# Side-chain replacements in a minibinder against tetratricopeptide repeat domain 4

The target was tetratricopeptide repeat domain 4 from Oryzias sinensis.

Target sequence: METKGRTHSDSDDGMDEFMDKFKTQRYKNAFSENDWEQEFNKIPMFMKTAPEEIDPKNYPELACLQSIIHDDDRSPEEQAKSLKDEGNAFFKEKNYKKAIVSYTGALKKKCGDQELNAVLLTNRAASHFHLGNMRSALNDAAAAKKIKPGHLKALIRGAQCCIELHNFSEAIQWCDEGLKEHTTNEKLRELRATADKHKRAAERDARKAKVKQKK

Starting minibinder: SKRRLKKEFRLLMANIAMLHRFLSDDEARRTRRRLRRLWRRFLRTDDEERKEELVEEAEELFEEVLERAGEFPGVDPDHVRENFAWYLRQ

Folding the sequences together gives this model.
């Protein structure tokens, strides 16, 4: 009843965990010719045909090899931060399409850093906004708000998207939510006033149309 | 480069791990112990030529394990080498 496991070390203990990702079970019995072909095609070193989609549940060894091939020994957080910086560089160049690709790649790393994820979504929302993709921009701003309800940039972007979509009541709601925490923010106040002006105009037009119909 | 040598070493570790399917528990333990020693040395040296020598030693270990696996029906060592070379070029 002895424990021989390593618990904490600055050495290469990570090698055991890495190699264990590729170790399944030893072969006990001979396979039939058909069983050999099916079994071997799941193992990258014997594989003759690649799957259309690499699902780690069905192809765990191949998924791990892809991480090695693409130099993925960094943590998901480190990889996401690198892609964020890449996206920001494209955004500065006004290459919003490539910025979106980089931010999307960063979000796909599914790191646990909620602050980073909110920033990524907000930056992607800004990129969509500049391309005129207002629904996509609003969706990203809403997701950022869900992660970080007081995130000023997401609140501003969401309100702007709602105004461009002519959803003026919703724009006011976005602004009011932001003004709860950011009571003196000039941009939110300006957006709220803009949305309110348009909402009042739409109400006036509806009243005029209703009066005209009765006549 | 040092990054490419590290990539190659990690690919060798992955392939050796997958070949454990054909090894006894004793063989697998001995192979892992030898590979661990090489990997520790690889991480500790900053000399690219020394890293290259350690990758060559890991390649020799890979060939020993592949020869053992080649005793099993259906294992084609040349195909394994072709796939390894393909992955390394990616």
């Amino acid at each position: 009843m002895e424990t021989k496991g390593r618990t904490h070390s600055d050495s290469d203990d990570g090698m055991d965990e890495f190699m264990d990702k590729f170790k399944t079970q030893r072969y006990k019995n001979a396979f039939s010719e058909n069983d050999w072909e099916q079994e071997f095609n799941k193992i990258p070193m014997f594989m003759k045909t690649a799957p259309e989609e690499i699902d780690p549940k069905n192809y765990p060894e191949l998924a791990c090899l892809q991480s090695i091939i693409h130099d993925d020994d960094r943590s998901p957080e480190e990889q996401a931060k690198s892609l964020k910086d890449e996206g920001n560089a494209f955004f500065k160049e006004k290459n919003y399409k490539k910025a979106i690709v980089s931010y999307t790649g960063a979000l796909k790393k599914k790191c646990g850093d909620q602050e980073l994820n909110a920033v990524l979504l907000t930056n992607r929302a800004a990129s969509h906004f500049h391309l005129g993709n207002m629904r996509s921009a609003l969706n990203d701003a809403a997701a950022a708000k869900k992660i970080k309800p007081g995130h000023l940039k997401a609140l501003i972007r969401g309100a702007q998207c709602c105004i461009e979509l002519h959803n003026f009541s919703e724009a006011i709601q976005w602004c009011d939510e932001g003004l709860k925490e950011h009571t003196t923010n000039e941009k939110l106040r300006e957006l709220r006033a803009t949305a309110d002006k348009h909402k009042r105009a739409a109400e006036r037009d509806a009243r005029k149309a209703k009066v005209k119909q009765k006549k | 480069s040092k990054r490419r040598l590290k990539k190659e070493f990690r690919l060798l570790m992955a392939n050796i791990a997958m070949l454990h399917r054909f090894l006894s528990d004793d063989e697998a333990r001995r192979t892992r112990r030898r590979l661990r020693r090489l990997w520790r040395r690889f991480l500790r040296t900053d000399d690219e030529e020394r890293k290259e020598e350690l990758v060559e030693e890991a390649e020799e270990l890979f060939e020993e394990v592949l020869e053992r696996a080649g005793e099993f029906p259906g294992v084609d060592p040349d195909h394994v080498r072709e796939n390894f070379a393909w992955y390394l070029r990616q």

All structures and all gains, losses and neutral effects described here were computed rather than measured.

## Trial 1: M18Q

Binder Met18, in helix 1, lay against target Phe22, Pro44, Met45 and Glu61. With glutamine in its place, predicted affinity increased, and the variant became the best design so far. Gln18 touched target Phe22, Ile43 and Met45 and hydrogen-bonded to the Met45 backbone. Its amide probably helped by adding a polar anchor to a side chain of similar length.

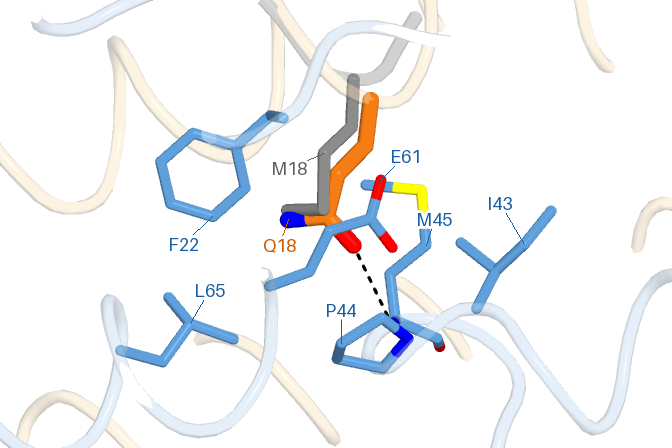
M18Q beside target Phe22, Ile43 and Met45, with the old side chain gray, the new one orange and target residues blue. Only one of the repeated predictions is pictured each time, with dashes for its possible hydrogen bonds; the text goes by what most predictions agree on, which may be fewer bonds.

## Trial 2: A28R

Binder Ala28, in helix 2, only grazed target Arg26. Arginine left predicted binding about the same and was not kept. It rested on Arg26 and hydrogen-bonded to the target's Thr24 backbone, but the cost of immobilizing a flexible side chain may have offset these gains.

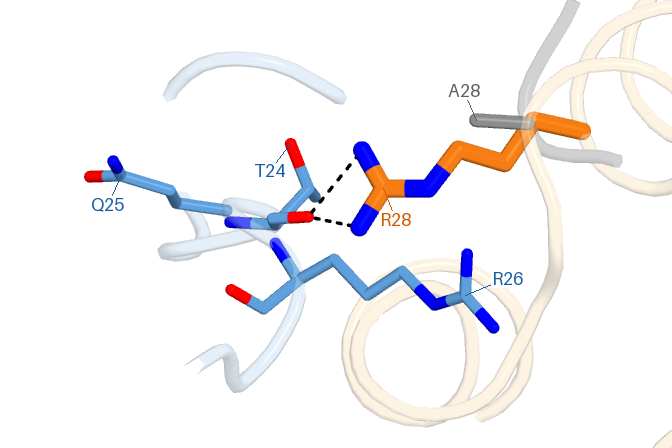
A28R near target Thr24, Gln25 and Arg26.

## Trial 3: L23Y+R36H+P73S

Binder loop residues Leu23 and Pro73 made glancing contacts, the former with target Arg26 and the latter with Trp36 and Phe40. Binder Arg36, in helix 2, touched target Asp10 and Met15 and formed salt bridges with Asp13 and Asp16. The combined replacements weakened the modelled interaction and were discarded.

Tyr23 made a backbone hydrogen bond to target Arg26, Ser73 touched target Trp36, and His36 exchanged the salt bridges for hydrogen bonds. Losing positive charge beside the aspartates may have hurt, although no replacement was tested alone.

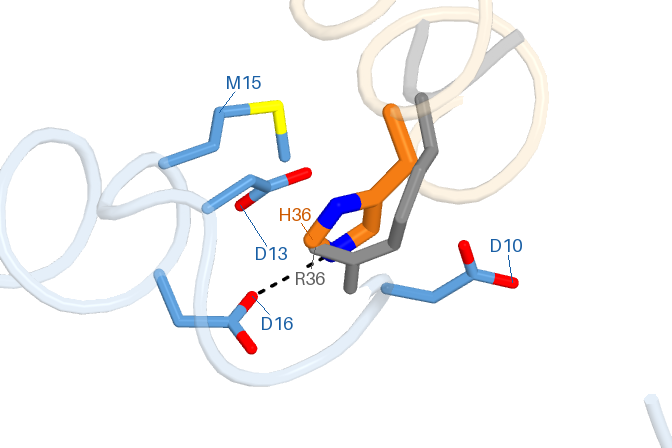
R36H among target Asp10, Asp13, Met15 and Asp16.

## Trial 4: F72V

The ring of binder Phe72 extended from a loop to target Tyr27 and Phe40. The valine variant was predicted to bind worse and was dropped. Val72 had no persistent target contact, suggesting that it was too short to reach this aromatic surface.

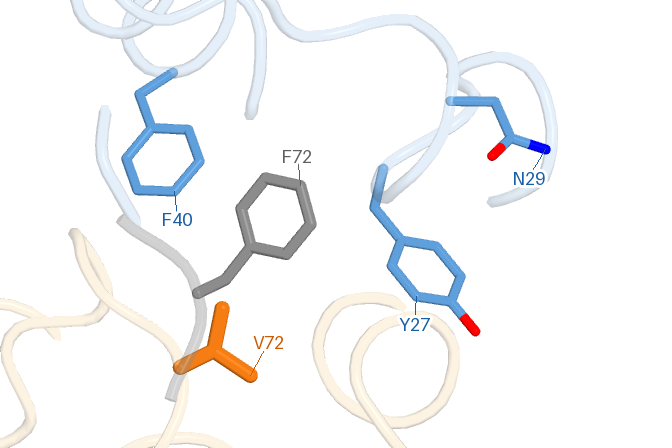
F72V with target Tyr27, Asn29 and Phe40.

## Trial 5: R21Q

Binder Arg21, in helix 1, touched target Thr24, Tyr27 and Ile43, shared a backbone hydrogen bond with Tyr27 and formed a salt bridge with Glu61. Predicted affinity decreased with glutamine, so arginine stayed. Gln21 merely brushed target Thr24, Tyr27 and Lys28, and binder Gln18 also lost its hydrogen bond. Arginine's reach and charge probably both mattered.

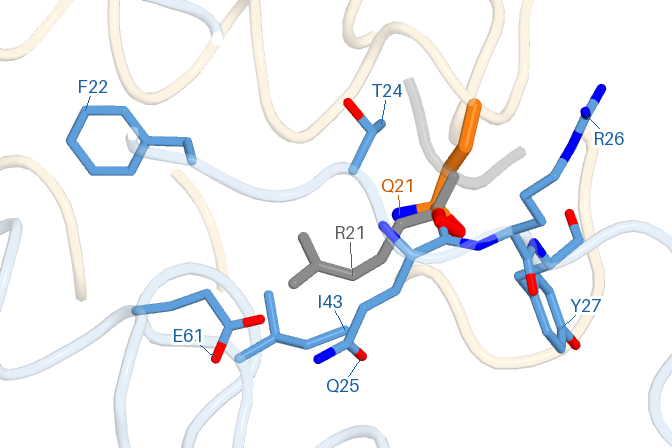
R21Q near target Thr24, Tyr27, Ile43 and Glu61.

## Trial 6: L11F+A17W+Q18Y

In binder helix 1, Leu11 met target Ile68, Ala17 met Met19 and Phe22, and Gln18 sat against Phe22, Ile43 and Met45. With aromatic residues at all three positions, predicted binding was far weaker, and the set was rejected. No reliable binding arrangement emerged. The rings may have crowded the interface, and tyrosine removed the Gln18 amide, but these effects could not be separated.

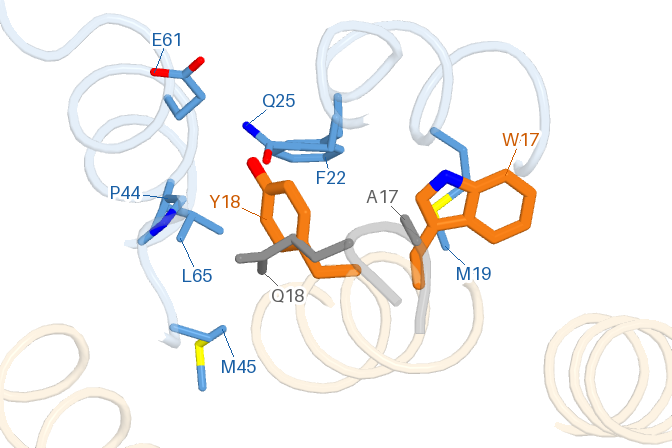
Q18Y and A17W with target Met19, Phe22, Pro44 and Met45.

## Trial 7: V75I

Binder Val75, in a loop, nestled against target Phe40 and Phe46. The predicted effect of isoleucine was negative, and valine was retained. Ile75 touched the same rings, while binder Arg21 lost contact with target Thr24 and Ile43. The extra carbon may have shifted an already snug fit.

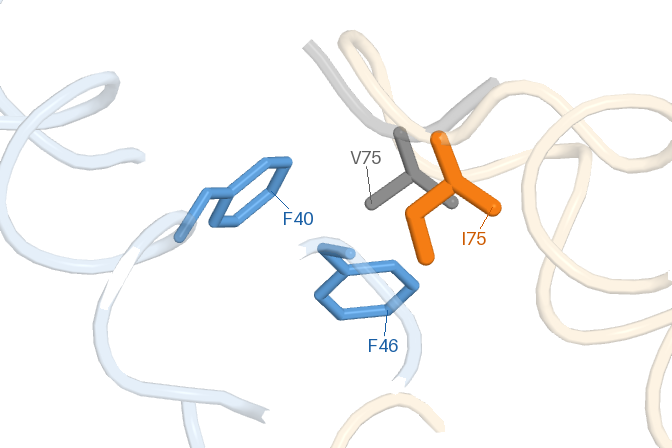
V75I against target Phe40 and Phe46.

## Trial 8: R10Y+Q18F+L35D+Y87W

Binder Arg10 touched target Ile68 and paired with Asp71, while binder Gln18 hydrogen-bonded to the Met45 backbone. Leu35, in binder helix 2, contacted target Met15 and Met19, and Tyr87, in helix 4, contacted target Leu65 and Ile69. Replacing all four lowered predicted affinity, and none of the changes was kept.

The complex could not be modelled with confidence. Placing aspartate beside methionines and removing the Gln18 amide were plausible costs, though neither was isolated.

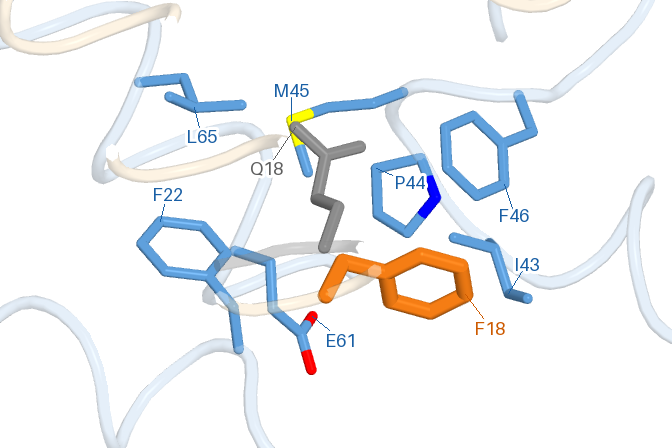
Q18F near target Phe22, Ile43, Met45 and Phe46.

## Trial 9: M13Y

Binder Met13, in helix 1, lay on target Met15 and Phe18. Tyrosine made the modelled interaction weaker and was set aside. Tyr13 touched target Met15 and Met19 and hydrogen-bonded to Asp16, but left Phe18. Binder Ala14 and Leu35 also lost nonpolar contacts, so the rigid ring probably fitted less well than flexible methionine.

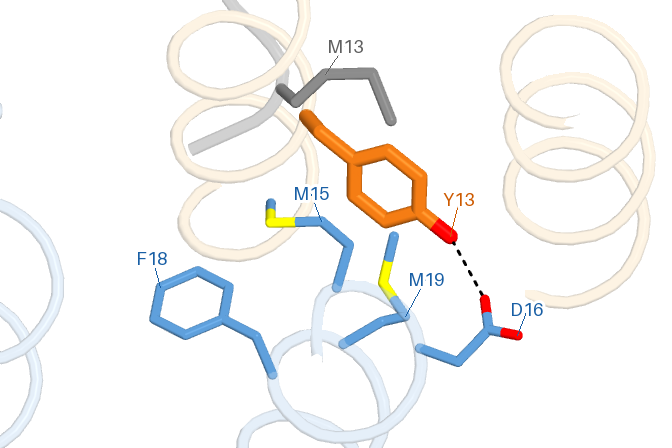
M13Y among target Met15, Asp16, Phe18 and Met19.

## Trial 10: R32E

Binder Arg32, in helix 2, made only marginal contact with target Met15. Reversing its charge gave weaker predicted binding, and the replacement was dropped. Glu32 formed a salt bridge with target Lys23, but those from binder Lys6 to target Asp73 and binder Arg36 to target Asp13 disappeared. Negative charge may have suited this generally acidic stretch of the target poorly.

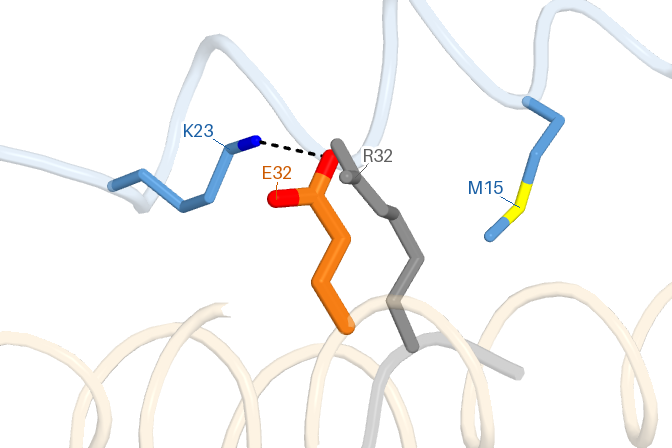
R32E with target Met15 and Lys23.

## Trial 11: A17L

Binder Ala17, in helix 1, touched target Met19 and Phe22. With leucine, the binder was predicted to bind better, making it the best design so far. Leu17 kept both partners and also reached target Phe18, apparently filling hydrophobic space that alanine had left open. Tryptophan here had been part of an unfavorable set in trial 6, so still greater bulk could not be assumed to help.

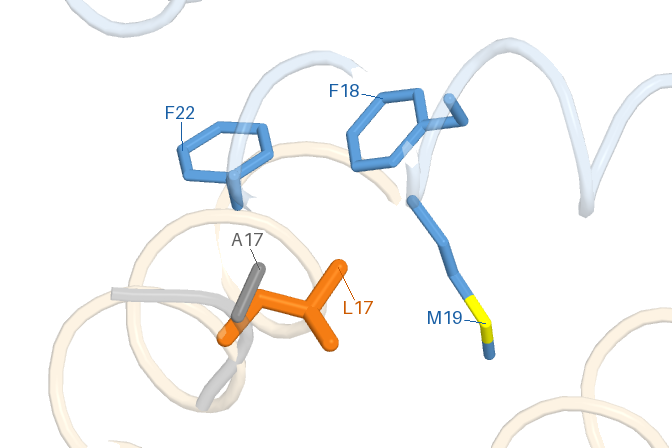
A17L against target Phe18, Met19 and Phe22.

## Trial 12: K6R+R10L+L43Y+G74F

In binder helix 1, Lys6 had no stable partner and Arg10 touched target Ile68. Binder Leu43, in helix 2, met target Asp13, and loop residue Gly74 skimmed target Phe40 and Phe46. The modelled interaction became stronger, and all four replacements entered the best design so far.

Arg6 formed a salt bridge with target Asp71, and Leu10 bridged target Phe18 and Ile68. Phe74 settled against target Glu33, Trp36 and Phe40, whereas Tyr43 only brushed target His8. Added hydrophobic coverage and the charge pair could each have contributed, but their shares remained unknown.

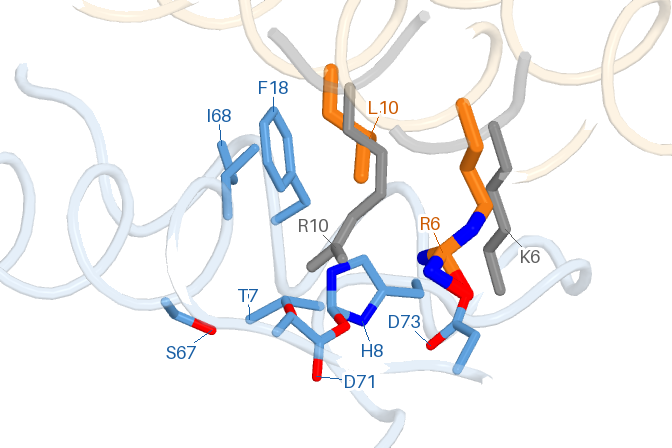
R10L and K6R near target Phe18, Ile68, Asp71 and Asp73.

## Trial 13: W39F

Binder Trp39, in helix 2, covered target Gly14, Met15 and Phe18. The predicted effect of phenylalanine was neutral, so tryptophan remained. Phe39 kept the same partners, suggesting that a single ring was enough for this patch.

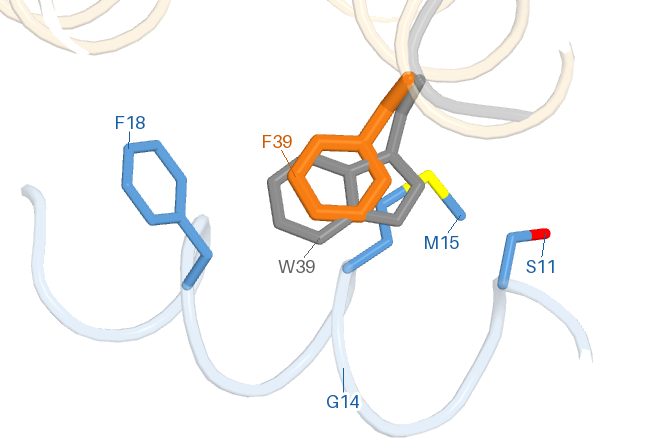
W39F with target Gly14, Met15 and Phe18, the old binder overlaid on the new pose.

## Trial 14: N15F

Binder Asn15, in helix 1, touched target Met45. Predicted affinity hardly changed with phenylalanine, which was not adopted. Phe15 reached target Leu65 as well as Met45, but binder Asn83 lost its contact with Met45. The gain and loss may have cancelled.

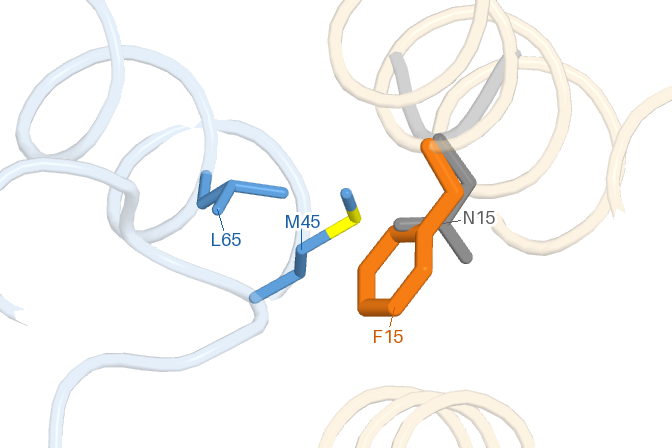
N15F beside target Met45 and Leu65.

## Trial 15: A28R

Binder Ala28 still lay at the edge of target Arg26, and arginine was tried on the updated design. Predicted binding was again essentially unchanged, and alanine stayed. Arg28 made the same contacts with target Thr24 and Arg26 as in trial 2, suggesting that they added little in either background.

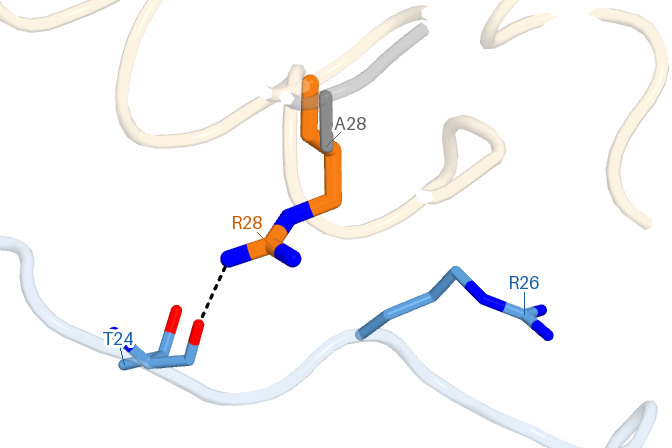
A28R with target Thr24 and Arg26.

## Trial 16: R3K+L19Y+D25S+F72T

In binder helix 1, Arg3 lay against the like-charged target Arg74, and Leu19 touched target Met45. Binder Asp25, in helix 2, formed a salt bridge with target Arg26, while binder Phe72 spanned target Tyr27, Asn29, Ala30 and Phe31. Predicted affinity decreased sharply, and the replacements were abandoned.

Modelling gave no dependable placement for the binder. Shortening Phe72 had already been unfavorable in trial 4, but removing the Asp25 charge or enlarging Leu19 might also have contributed.

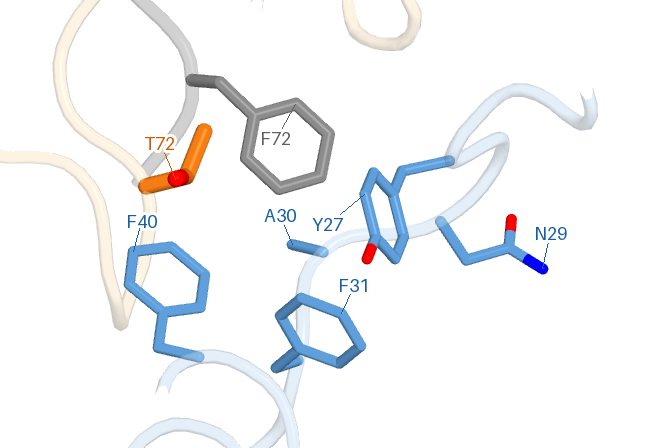
F72T near target Tyr27, Asn29, Ala30 and Phe31, with the variant overlaid on the earlier design's pose.

## Trial 17: K7R+L19F+S24G+F74W

Binder Lys7 and Leu19, in helix 1, contacted target Ile69 and Met45, respectively. In the binder's loops, Ser24 grazed target Arg26, and Phe74 rested on target Glu33, Trp36 and Phe40. This variant was predicted to bind much worse and was not carried forward.

Arg7 only skimmed target Ile68 and Ile69, Trp74 lost target Glu33, and binder Leu10 lost target Phe18. Phe19 and Gly24 kept their predecessors' partners. These modest changes did not explain so large a decrease.

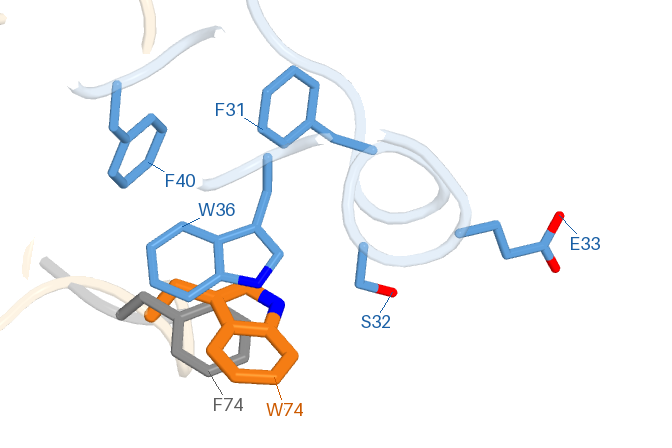
F74W with target Glu33, Trp36 and Phe40.

## Trial 18: R3V+R32L+G70A

Binder Arg3 sat close to target Arg74, binder Arg32 touched target Met19, and Gly70, in binder helix 3, had no lasting target contact. Predicted binding was stronger with the three replacements, and they were kept.

Val3 touched target Asp73, Leu32 barely reached target Met19, and Ala70 remained away from the target. Relief of charge repulsion at position 3 was a plausible reason, and alanine may have stabilized its helix, but neither was tested separately.

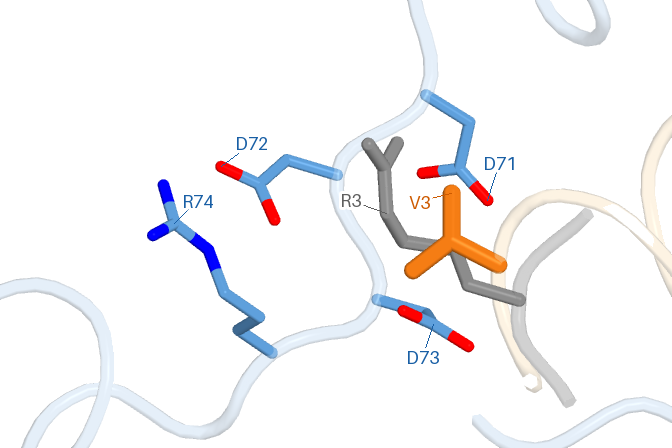
R3V beside target Asp71, Asp73 and Arg74.

## The resulting design

The trial 18 variant was the best overall, with a confidently modelled interface and far stronger predicted binding than the starting design. It carried R3V+K6R+R10L+A17L+M18Q+R32L+L43Y+G70A+G74F.

Final minibinder: SKVRLRKEFLLLMANILQLHRFLSDDEARRTLRRLRRLWRRFYRTDDEERKEELVEEAEELFEEVLERAAEFPFVDPDHVRENFAWYLRQ

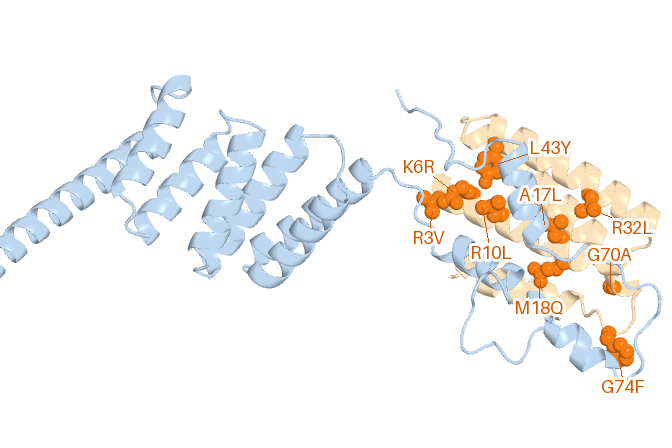
The whole final complex, with the target pale blue, the binder pale orange and side chains that differ from the start as orange spheres.

## What this target wants from a binder

The predictions favored close hydrophobic packing on target Met15, Phe18, Met19 and Phe22. Binder Leu17 and Met13 suited this surface, and either tryptophan or phenylalanine served at position 39. Against target Tyr27, Phe40 and Phe46, they favored a large ring at binder position 72 and compact valine at 75. Among polar residues, they favored binder Gln18 for the target's Met45 backbone and the long, charged Arg21 beside target Tyr27.

Support was less direct for replacements that arrived in groups. These included binder Leu10 between target Phe18 and Ile68, Phe74 on target Trp36 and Phe40, Arg6 near target Asp71, and an uncharged residue at position 3 near target Arg74.

The predictions disfavored shortening binder Arg21 or Phe72, enlarging Met13 or Val75, placing negative charge at position 32, and introducing several aromatic rings together along helix 1. Extra contacts from binder positions 15 and 28 brought no predicted benefit.